# Mutational analysis of a minibinder against ribosomal protein uS5

The target was the bacterial small ribosomal subunit protein uS5.

Target sequence: MARPRGQRSNNRERDRPDFDQKVLDIRRTARVVKGGRRFTFRASVVIGNRSGRVGFGMGKGADVSSAIEKAVNQAKKHMCDIPLTKHKSIPHEVYAKTGAARVVLKPAREGRGMMAGGPVRVVADLAGIKNLTGKILSRTPNKLNNARAVIDALRMLKSNV

Starting binder sequence: DDDDDDEEEFLDLLADIVKNFMNYGDFDEAKRNLERLVRRFEGGSDDFRRRAEETLEFLRRFQ

Co-folded model of the target and the binder:
């Protein structure tokens, strides 16, 4: 998996990137203005340090680079801290609903691996979760809401329950 | 309008190339795909070539 170099800060670069990123979606969007049509891009990203911090963000820009940069910046402002178990799983079962998206996440024993796909797998991988059972319970194909629901579920985790 | 349809298709394909690169990191493939994209729309606007070149420059930062 490639790590974008320097995408985190364009002006004050001192460090290596703190977070890996995965682009969930990049789409053209259109606005009708006087004199014609104006196209922009929308990007949705998940970022994480693979050590218990993960975030989701989206952004719009005139080109793909600015849309991605804005999405990463939004994701950084709303990071989620996850209490990983010593076996790189989660401490207990959680459920979340975000819009029409519904998701359940369950602990898994060491060695069981990542038993989840789609947005669940993307978010969990970047969070540093190696053992997890996860499922999208809803039928919605909306990747944004599905990713948000996973983040919402992860925010509900408590290390000392 | 045919020009609007071409711009929409070009930009959708451009976005797909960037998404694929950002997820899999193969710069040489992204470059080849951007070059194919420009050739596919060769009779179109010079803006298509400019956008592809700007995109390639952005992707180059990740090498």
């Amino acid at each position: 998996m490639a790590r974008p170099r320097g995408q985190r800060s364009n002006n004050r670069e001192r460090d290596r990137p703190d977070f890996d990123q995965k682009v969930l979606d990049i789409r053209r969007t259109a606005r009708v203005v006087k004199g014609g049509r104006r196209f922009t891009f929308r990007a949705s990203v998940v970022i994480g340090n693979r050590s218990g911090r993960v975030g989701f963000g989206m952004g719009k820009g005139a080109d793909v680079s600015s849309a991605i940069e804005k999405a990463v910046n939004q994701a950084k402002k709303h990071m989620c801290d996850i209490p990983l178990t010593k076996h790189k799983s989660i401490p207990h079962e959680v459920y979340a609903k975000t819009g029409a998206a519904r998701v359940v996440l369950k602990p898994a024993r060491e060695g069981r691996g990542m038993m989840a796909g789609g947005p669940v797998r993307v978010v969990a991988d970047l969070a540093g979760i190696k053992n997890l059972t996860g499922k999208i319970l809803s039928r919605t194909p909306n990747k944004l809401n599905n990713a948000r629901a996973v983040i919402d579920a992860l925010r509900m985790l408590k290390s000392n329950v | 309008d045919d020009d609007d349809d071409d711009e929409e298709e070009f930009l959708d394909l451009l976005a797909d190339i960037v998404k694929n690169f950002m997820n899999y990191g193969d710069f040489d493939e992204a470059k080849r795909n951007l070059e194919r994209l420009v050739r596919r729309f060769e009779g179109g606007s010079d803006d298509f070539r400019r956008r592809a070149e700007e995109t390639l420059e952005f992707l180059r930062r990740f090498q």

All structures and binding effects were computed and would need to be confirmed by experiment.

## Design 1

The starting binder served as the first template, meaning the best design so far. Its helix 1 received E to I at position 7 and D to A at position 12. E7 had rested against target F39, and D12 had formed a salt bridge with target R28. Predicted binding was far worse than the template's, and the mutations were discarded. No reliable complex emerged. Loss of the charge pair may have contributed, but neither mutation was tested alone.

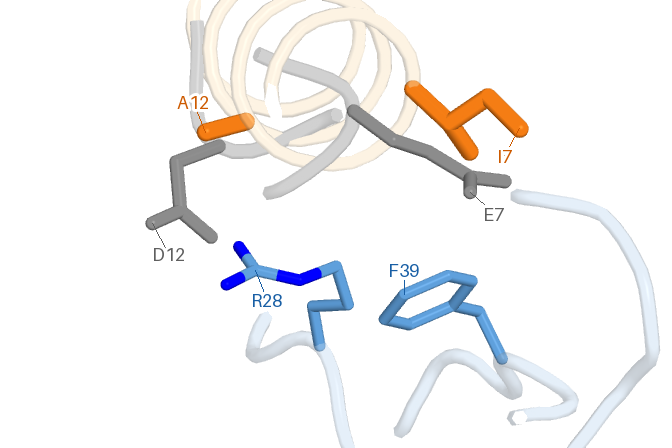
E to I at position 7 and D to A at position 12 beside target R28 and F39, with old side chains gray, new ones orange and target residues blue. In every panel, a dashed line is a polar contact in that particular model; only those that persist from model to model count as bonds in the text.

## Design 2

The mutations were D to A at position 4, V to L at position 18 and R to L at position 61. D4 had paired with target R37, V18 had contacted target I26 and V64, and R61 had grazed target E69. The predicted result was a large setback, so the template stood. The binder could not be placed with confidence. Crowding at position 18 and removal of a salt bridge were both possible causes.

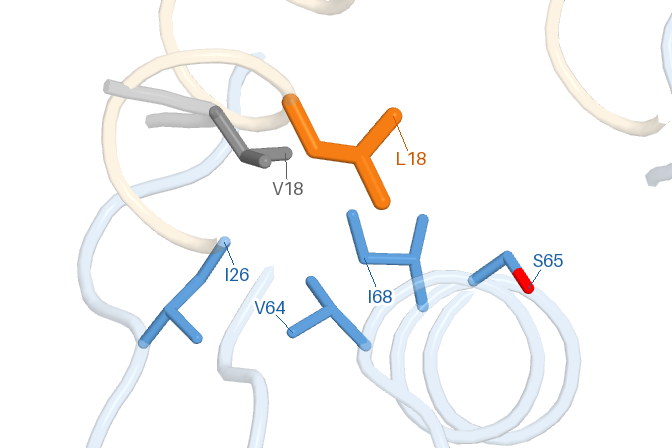
V to L at position 18 near target I26, V64, S65 and I68.

## Design 3

V to M at position 18 altered only the valine lying against target I26 and V64. It reduced predicted binding and was dropped. M18 kept only the V64 contact, and binder F58 lost target I68, although binder E8 gained a salt bridge to target R28. The longer side chain probably fitted this hydrophobic patch poorly and disturbed nearby packing.

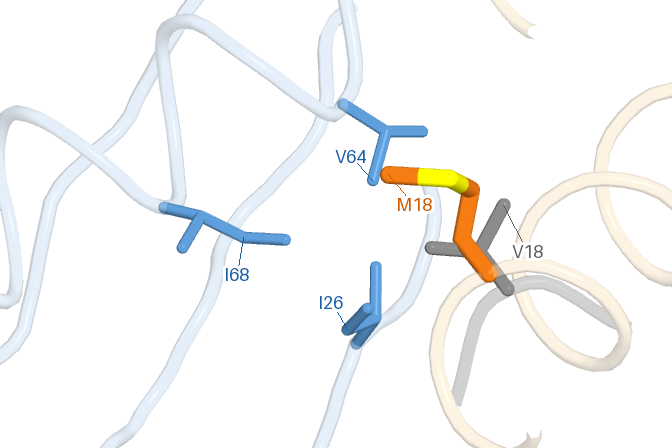
V to M at position 18 near target I26, V64 and I68.

## Design 4

This design combined L to R at position 11, R to Q at position 51 and F to Q at position 58. L11 had sat against target R28, F39 and F41, R51 had brushed target F41 and A62, and F58 had covered target S65 and I68. The modelled interaction lost much of its strength, and the template was retained. No dependable binding mode was found, plausibly because two hydrophobic contact residues became polar, one bringing positive charge near target R28.

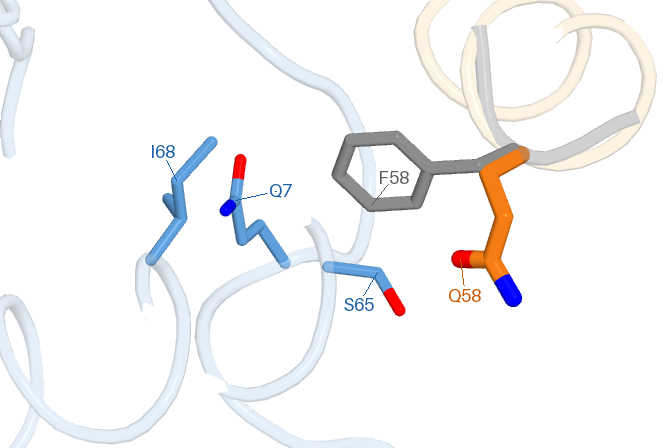
F to Q at position 58, overlaid on the template's pose, with target Q7, S65 and I68.

## Design 5

The binder received D to Q at position 12, A to Y at position 15 and G to V at position 25. D12 had paired with target R28, A15 had lain against target I26 and F41, and loop residue G25 had made no stable contact. The variant was predicted to bind far worse than the template and was set aside. Its placement was uncertain. Tyrosine may have been too bulky, although the lost charge or a less flexible loop could also have mattered.

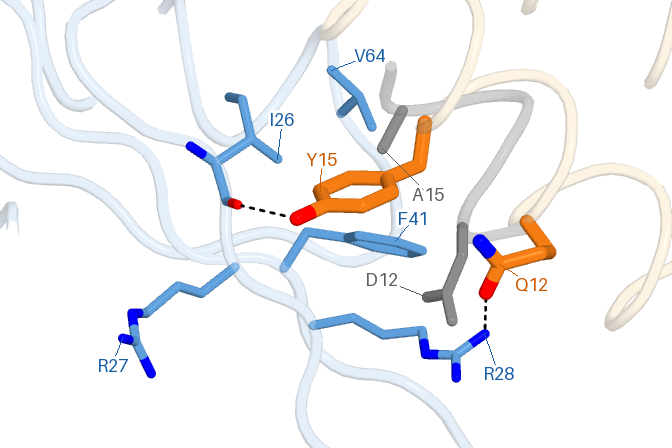
A to Y at position 15 and D to Q at position 12 with target I26, R27, R28, F41 and V64.

## Design 6

E to A at position 7 accompanied A to S at position 15. E7 had touched target F39, and A15 target I26 and F41. Computed binding was worse than that of the template, which was kept. A7 still reached F39, but S15 retained only I26, and binder K19 lost its contact with I26. A hydroxyl may have suited this nonpolar surface poorly, though its effect was not isolated.

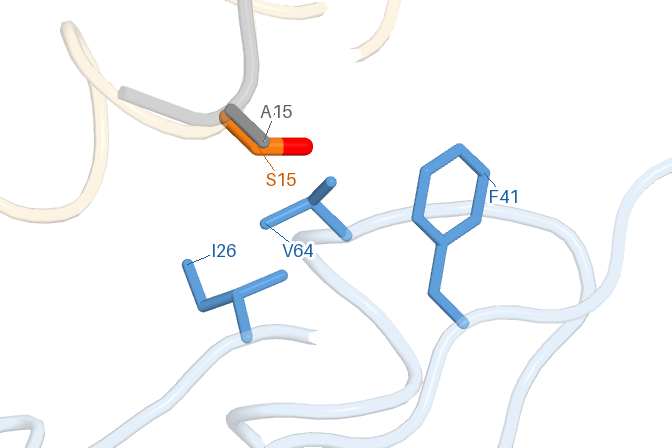
A to S at position 15 near target I26, F41 and V64.

## Design 7

The mutations were E to A at position 8 and E to R at position 54. E8 had contacted target R28 and F39 and paired with target R37, whereas E54, in helix 3, had lacked a steady partner. The prediction was an improvement, and this design became the template.

A8 stayed against R28 and F39 and made a backbone hydrogen bond to R28. R54 formed a salt bridge with target D63, as did binder R51, which also hydrogen-bonded to the backbone of target A62. Reversing the charge near an acidic loop residue may have helped, as may a closer fit at position 8.

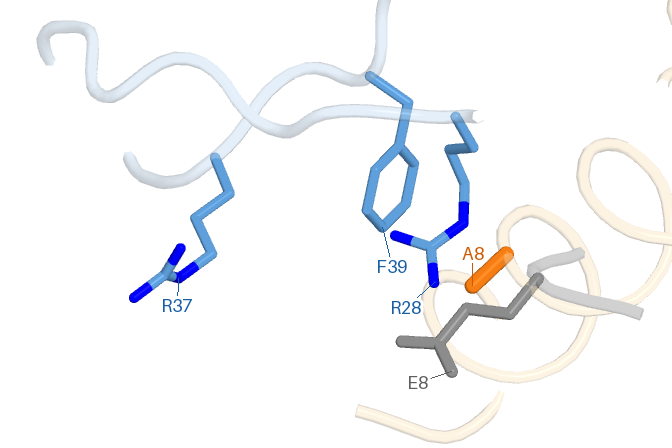
E to A at position 8 near target R28, R37 and F39.

## Design 8

V to A at position 18 was paired with F to L at position 58. V18 had contacted target I26 and V64, and F58 target S65 and I68. Together the mutations sharply reduced predicted binding and were not kept. A18 only skimmed its partners, and binder R51 lost its hydrogen bond to target A62, while L58 kept both contacts and binder F62 reached I68. Shrinking both side chains at once may have left the target helix poorly covered.

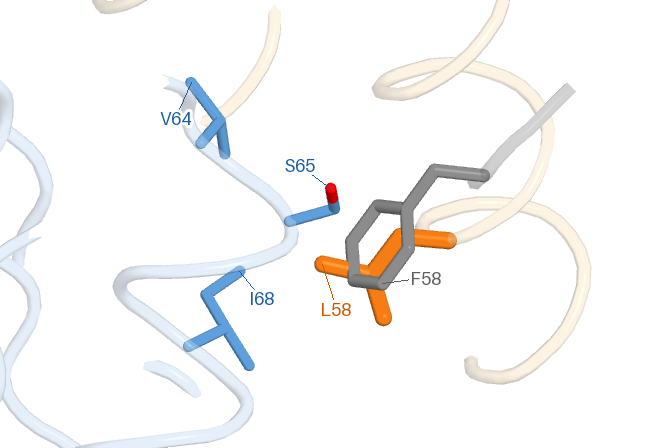
F to L at position 58 near target V64, S65 and I68.

## Design 9

This design carried L to N at position 14, M to L at position 22 and F to R at position 58. L14 had grazed target F41, M22 had rested on target V23, and F58 on target S65 and I68. The computed interaction weakened greatly, leaving the template unchanged. No trustworthy complex was obtained. Polar groups facing hydrophobic surfaces were a likely cause, but the three effects could not be separated.

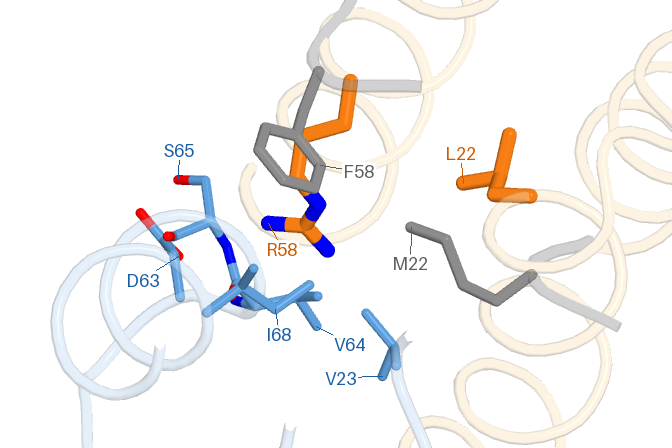
M to L at position 22 and F to R at position 58, overlaid on the template's pose, with target V23, D63, V64, S65 and I68.

## Design 10

F to I at position 62 replaced a helix 3 residue with no persistent target contact. The variant was predicted to bind about as well as the template and was not adopted. I62 also found no steady partner, which probably explained the indifference.

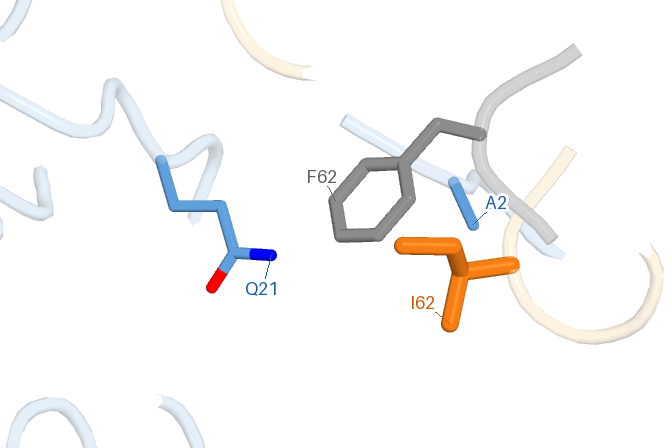
F to I at position 62 with target A2 and Q21.

## Design 11

K to L at position 19 changed a helix 1 residue that had leaned on target I26. Predicted binding was better than the template's, and the mutation was carried forward. L19 lay against V23 and D25 on the target strand. Leucine probably offered this strand a better packing surface. It also removed a positive charge that had been close to target K143 in the starting complex.

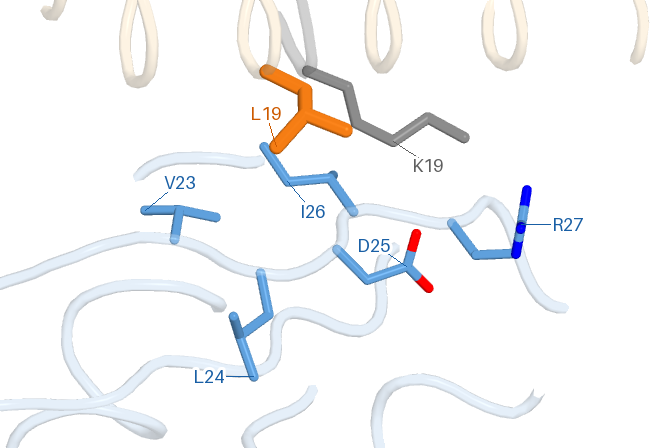
K to L at position 19 beside target V23, L24, D25, I26 and R27.

## Design 12

F to R at position 62 was made where phenylalanine still had no regular target partner. The change was predicted to be neutral, so the template remained. R62 hydrogen-bonded to target Q21, but a peripheral bond that competes with water may have added little.

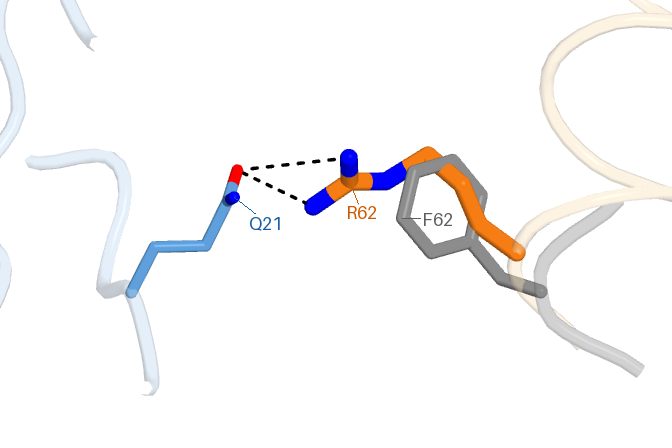
F to R at position 62 with target Q21.

## Design 13

R to Q at position 61 removed a charge that had only marginally approached target E69. It did essentially nothing to computed binding and was not retained. Q61 made no lasting contact, while binder F62 met target P4. The arginine had apparently contributed little.

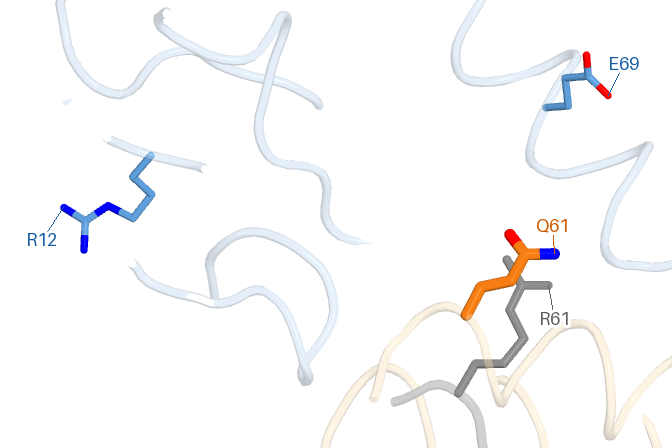
R to Q at position 61 with target R12 and E69.

## Design 14

The mutations were L to N at position 11 and R to F at position 54. L11 had nestled against target R28, F39 and F41, and R54 had paired with target D63. The predicted interaction was far weaker than the template's, and both were discarded. The complex could not be modelled reliably. Asparagine was probably a poor match for the two aromatic rings, and losing the salt bridge may have added to the cost.

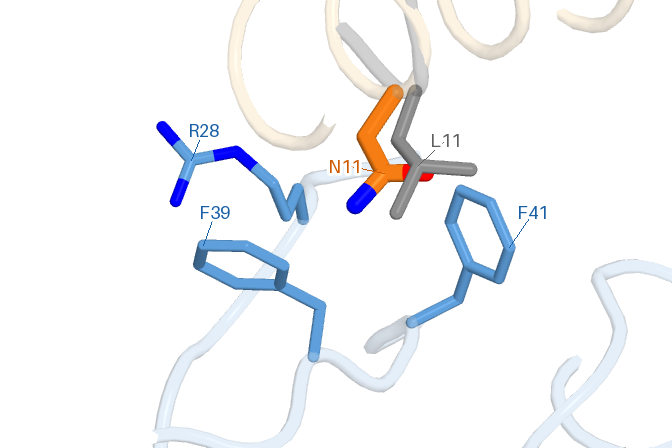
L to N at position 11, overlaid on the template's pose, with target R28, F39 and F41.

## Design 15

The binder received E to Q at position 7, R to M at position 54 and R to K at position 61. E7 had contacted target F39, R54 had paired with target D63, and R61 had brushed target E69. Variant and template were expected to bind about equally well, and the template was kept. Q7 still met F39, M54 scarcely reached D63, and K61 had no steady partner. Binder R51 also lost its salt bridge to D63, suggesting that these charge pairs were dispensable or that the other changes compensated.

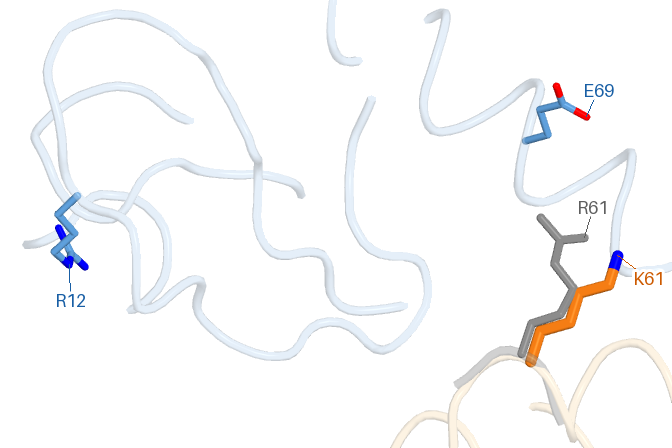
R to K at position 61 with target R12 and E69.

## Design 16

Helix 1 received D to M at position 4, L to V at position 11 and A to T at position 15. D4 had lightly touched target R37 and F39, L11 had engaged target R28, F39 and F41, and A15 target I26 and F41. Modelled binding was far worse than the template's, and the design was dropped. No credible placement resulted. Valine and threonine branch close to the backbone, which may have both destabilized the helix and spoiled its fit around F41.

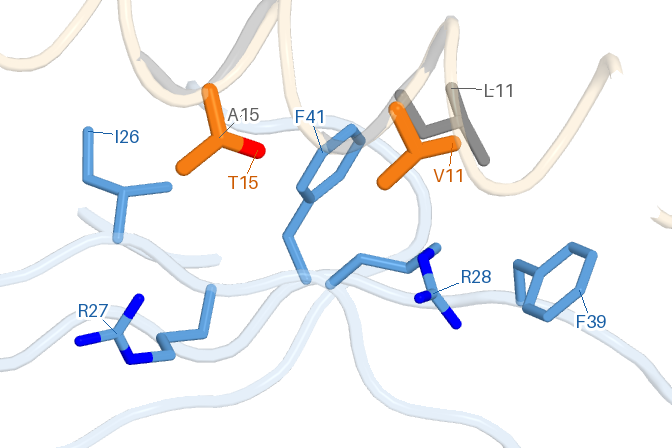
L to V at position 11 and A to T at position 15, overlaid on the template's pose, with target I26, R27, R28, F39 and F41.

## Design 17

This design joined E to L at position 7, V to A at position 18 and F to R at position 62. E7 had contacted target F39, V18 target I26 and V64, and F62 nothing consistently. The predicted result was an improvement, making this the new template.

L7 lay on F39, A18 on V64, and R62 hydrogen-bonded to target Q21. Binder D4 gained a hydrogen bond to the backbone of target R37, while binder L19 lost target V23 and binder R51 lost its bonds to target A62 and D63. Because R62 alone had been neutral, the gain plausibly involved leucine's nonpolar surface against F39, or alanine fitting well while binder F58 was present. Neither was isolated.

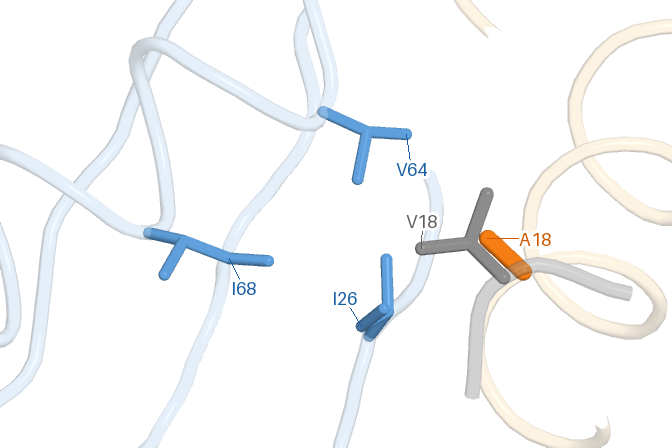
V to A at position 18 near target I26, V64 and I68.

## Design 18

D to Q at position 4 replaced a residue hydrogen-bonded to the backbone of target R37. It left predicted binding essentially unchanged and was not adopted. Q4 preserved the bond and also rested against R37, suggesting that a negative charge was unnecessary here.

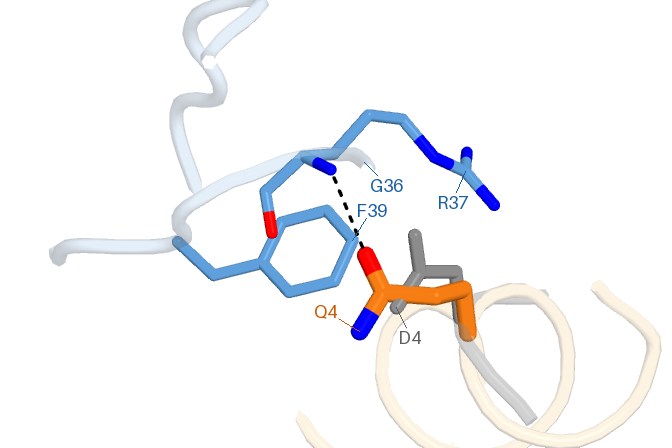
D to Q at position 4 near target G36, R37 and F39.

## Final design and target preferences

Design 17 was the best overall, with a confidently modelled interface and far better predicted binding than the starting binder. It carried E to L at position 7, E to A at position 8, V to A at position 18, K to L at position 19, E to R at position 54 and F to R at position 62.

Final binder sequence: DDDDDDLAEFLDLLADIALNFMNYGDFDEAKRNLERLVRRFEGGSDDFRRRAERTLEFLRRRQ

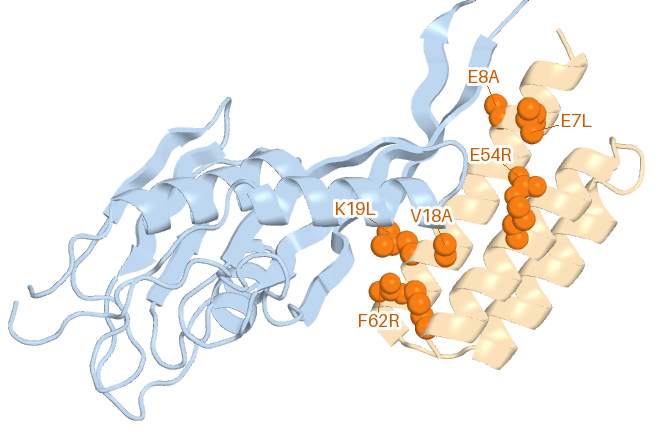
The final complex, with the target pale blue, the binder pale orange and side chains that differ from the start as orange spheres.

The predictions favored a largely nonpolar face on binder helix 1. L7, L11 and L14 covered the target's F39 and F41 patch, while L19 and M22 followed the target strand from V23 to I26. Small residues suited binder positions 8, 15 and 18, and aromatic F58 in helix 3 covered target V64, S65 and I68. Around this core, binder D5, D12 and R54 paired with target R37, R28 and D63, respectively, although the last pair appeared replaceable. Binder positions 4, 61 and 62 tolerated the single mutations tried.

The predictions disfavored side chains longer than valine at binder position 18. On the less certain evidence of combined mutations, they also argued against polar or smaller residues at positions 11 and 58, anything larger or more polar than alanine at position 15, and removal of the acid at position 12.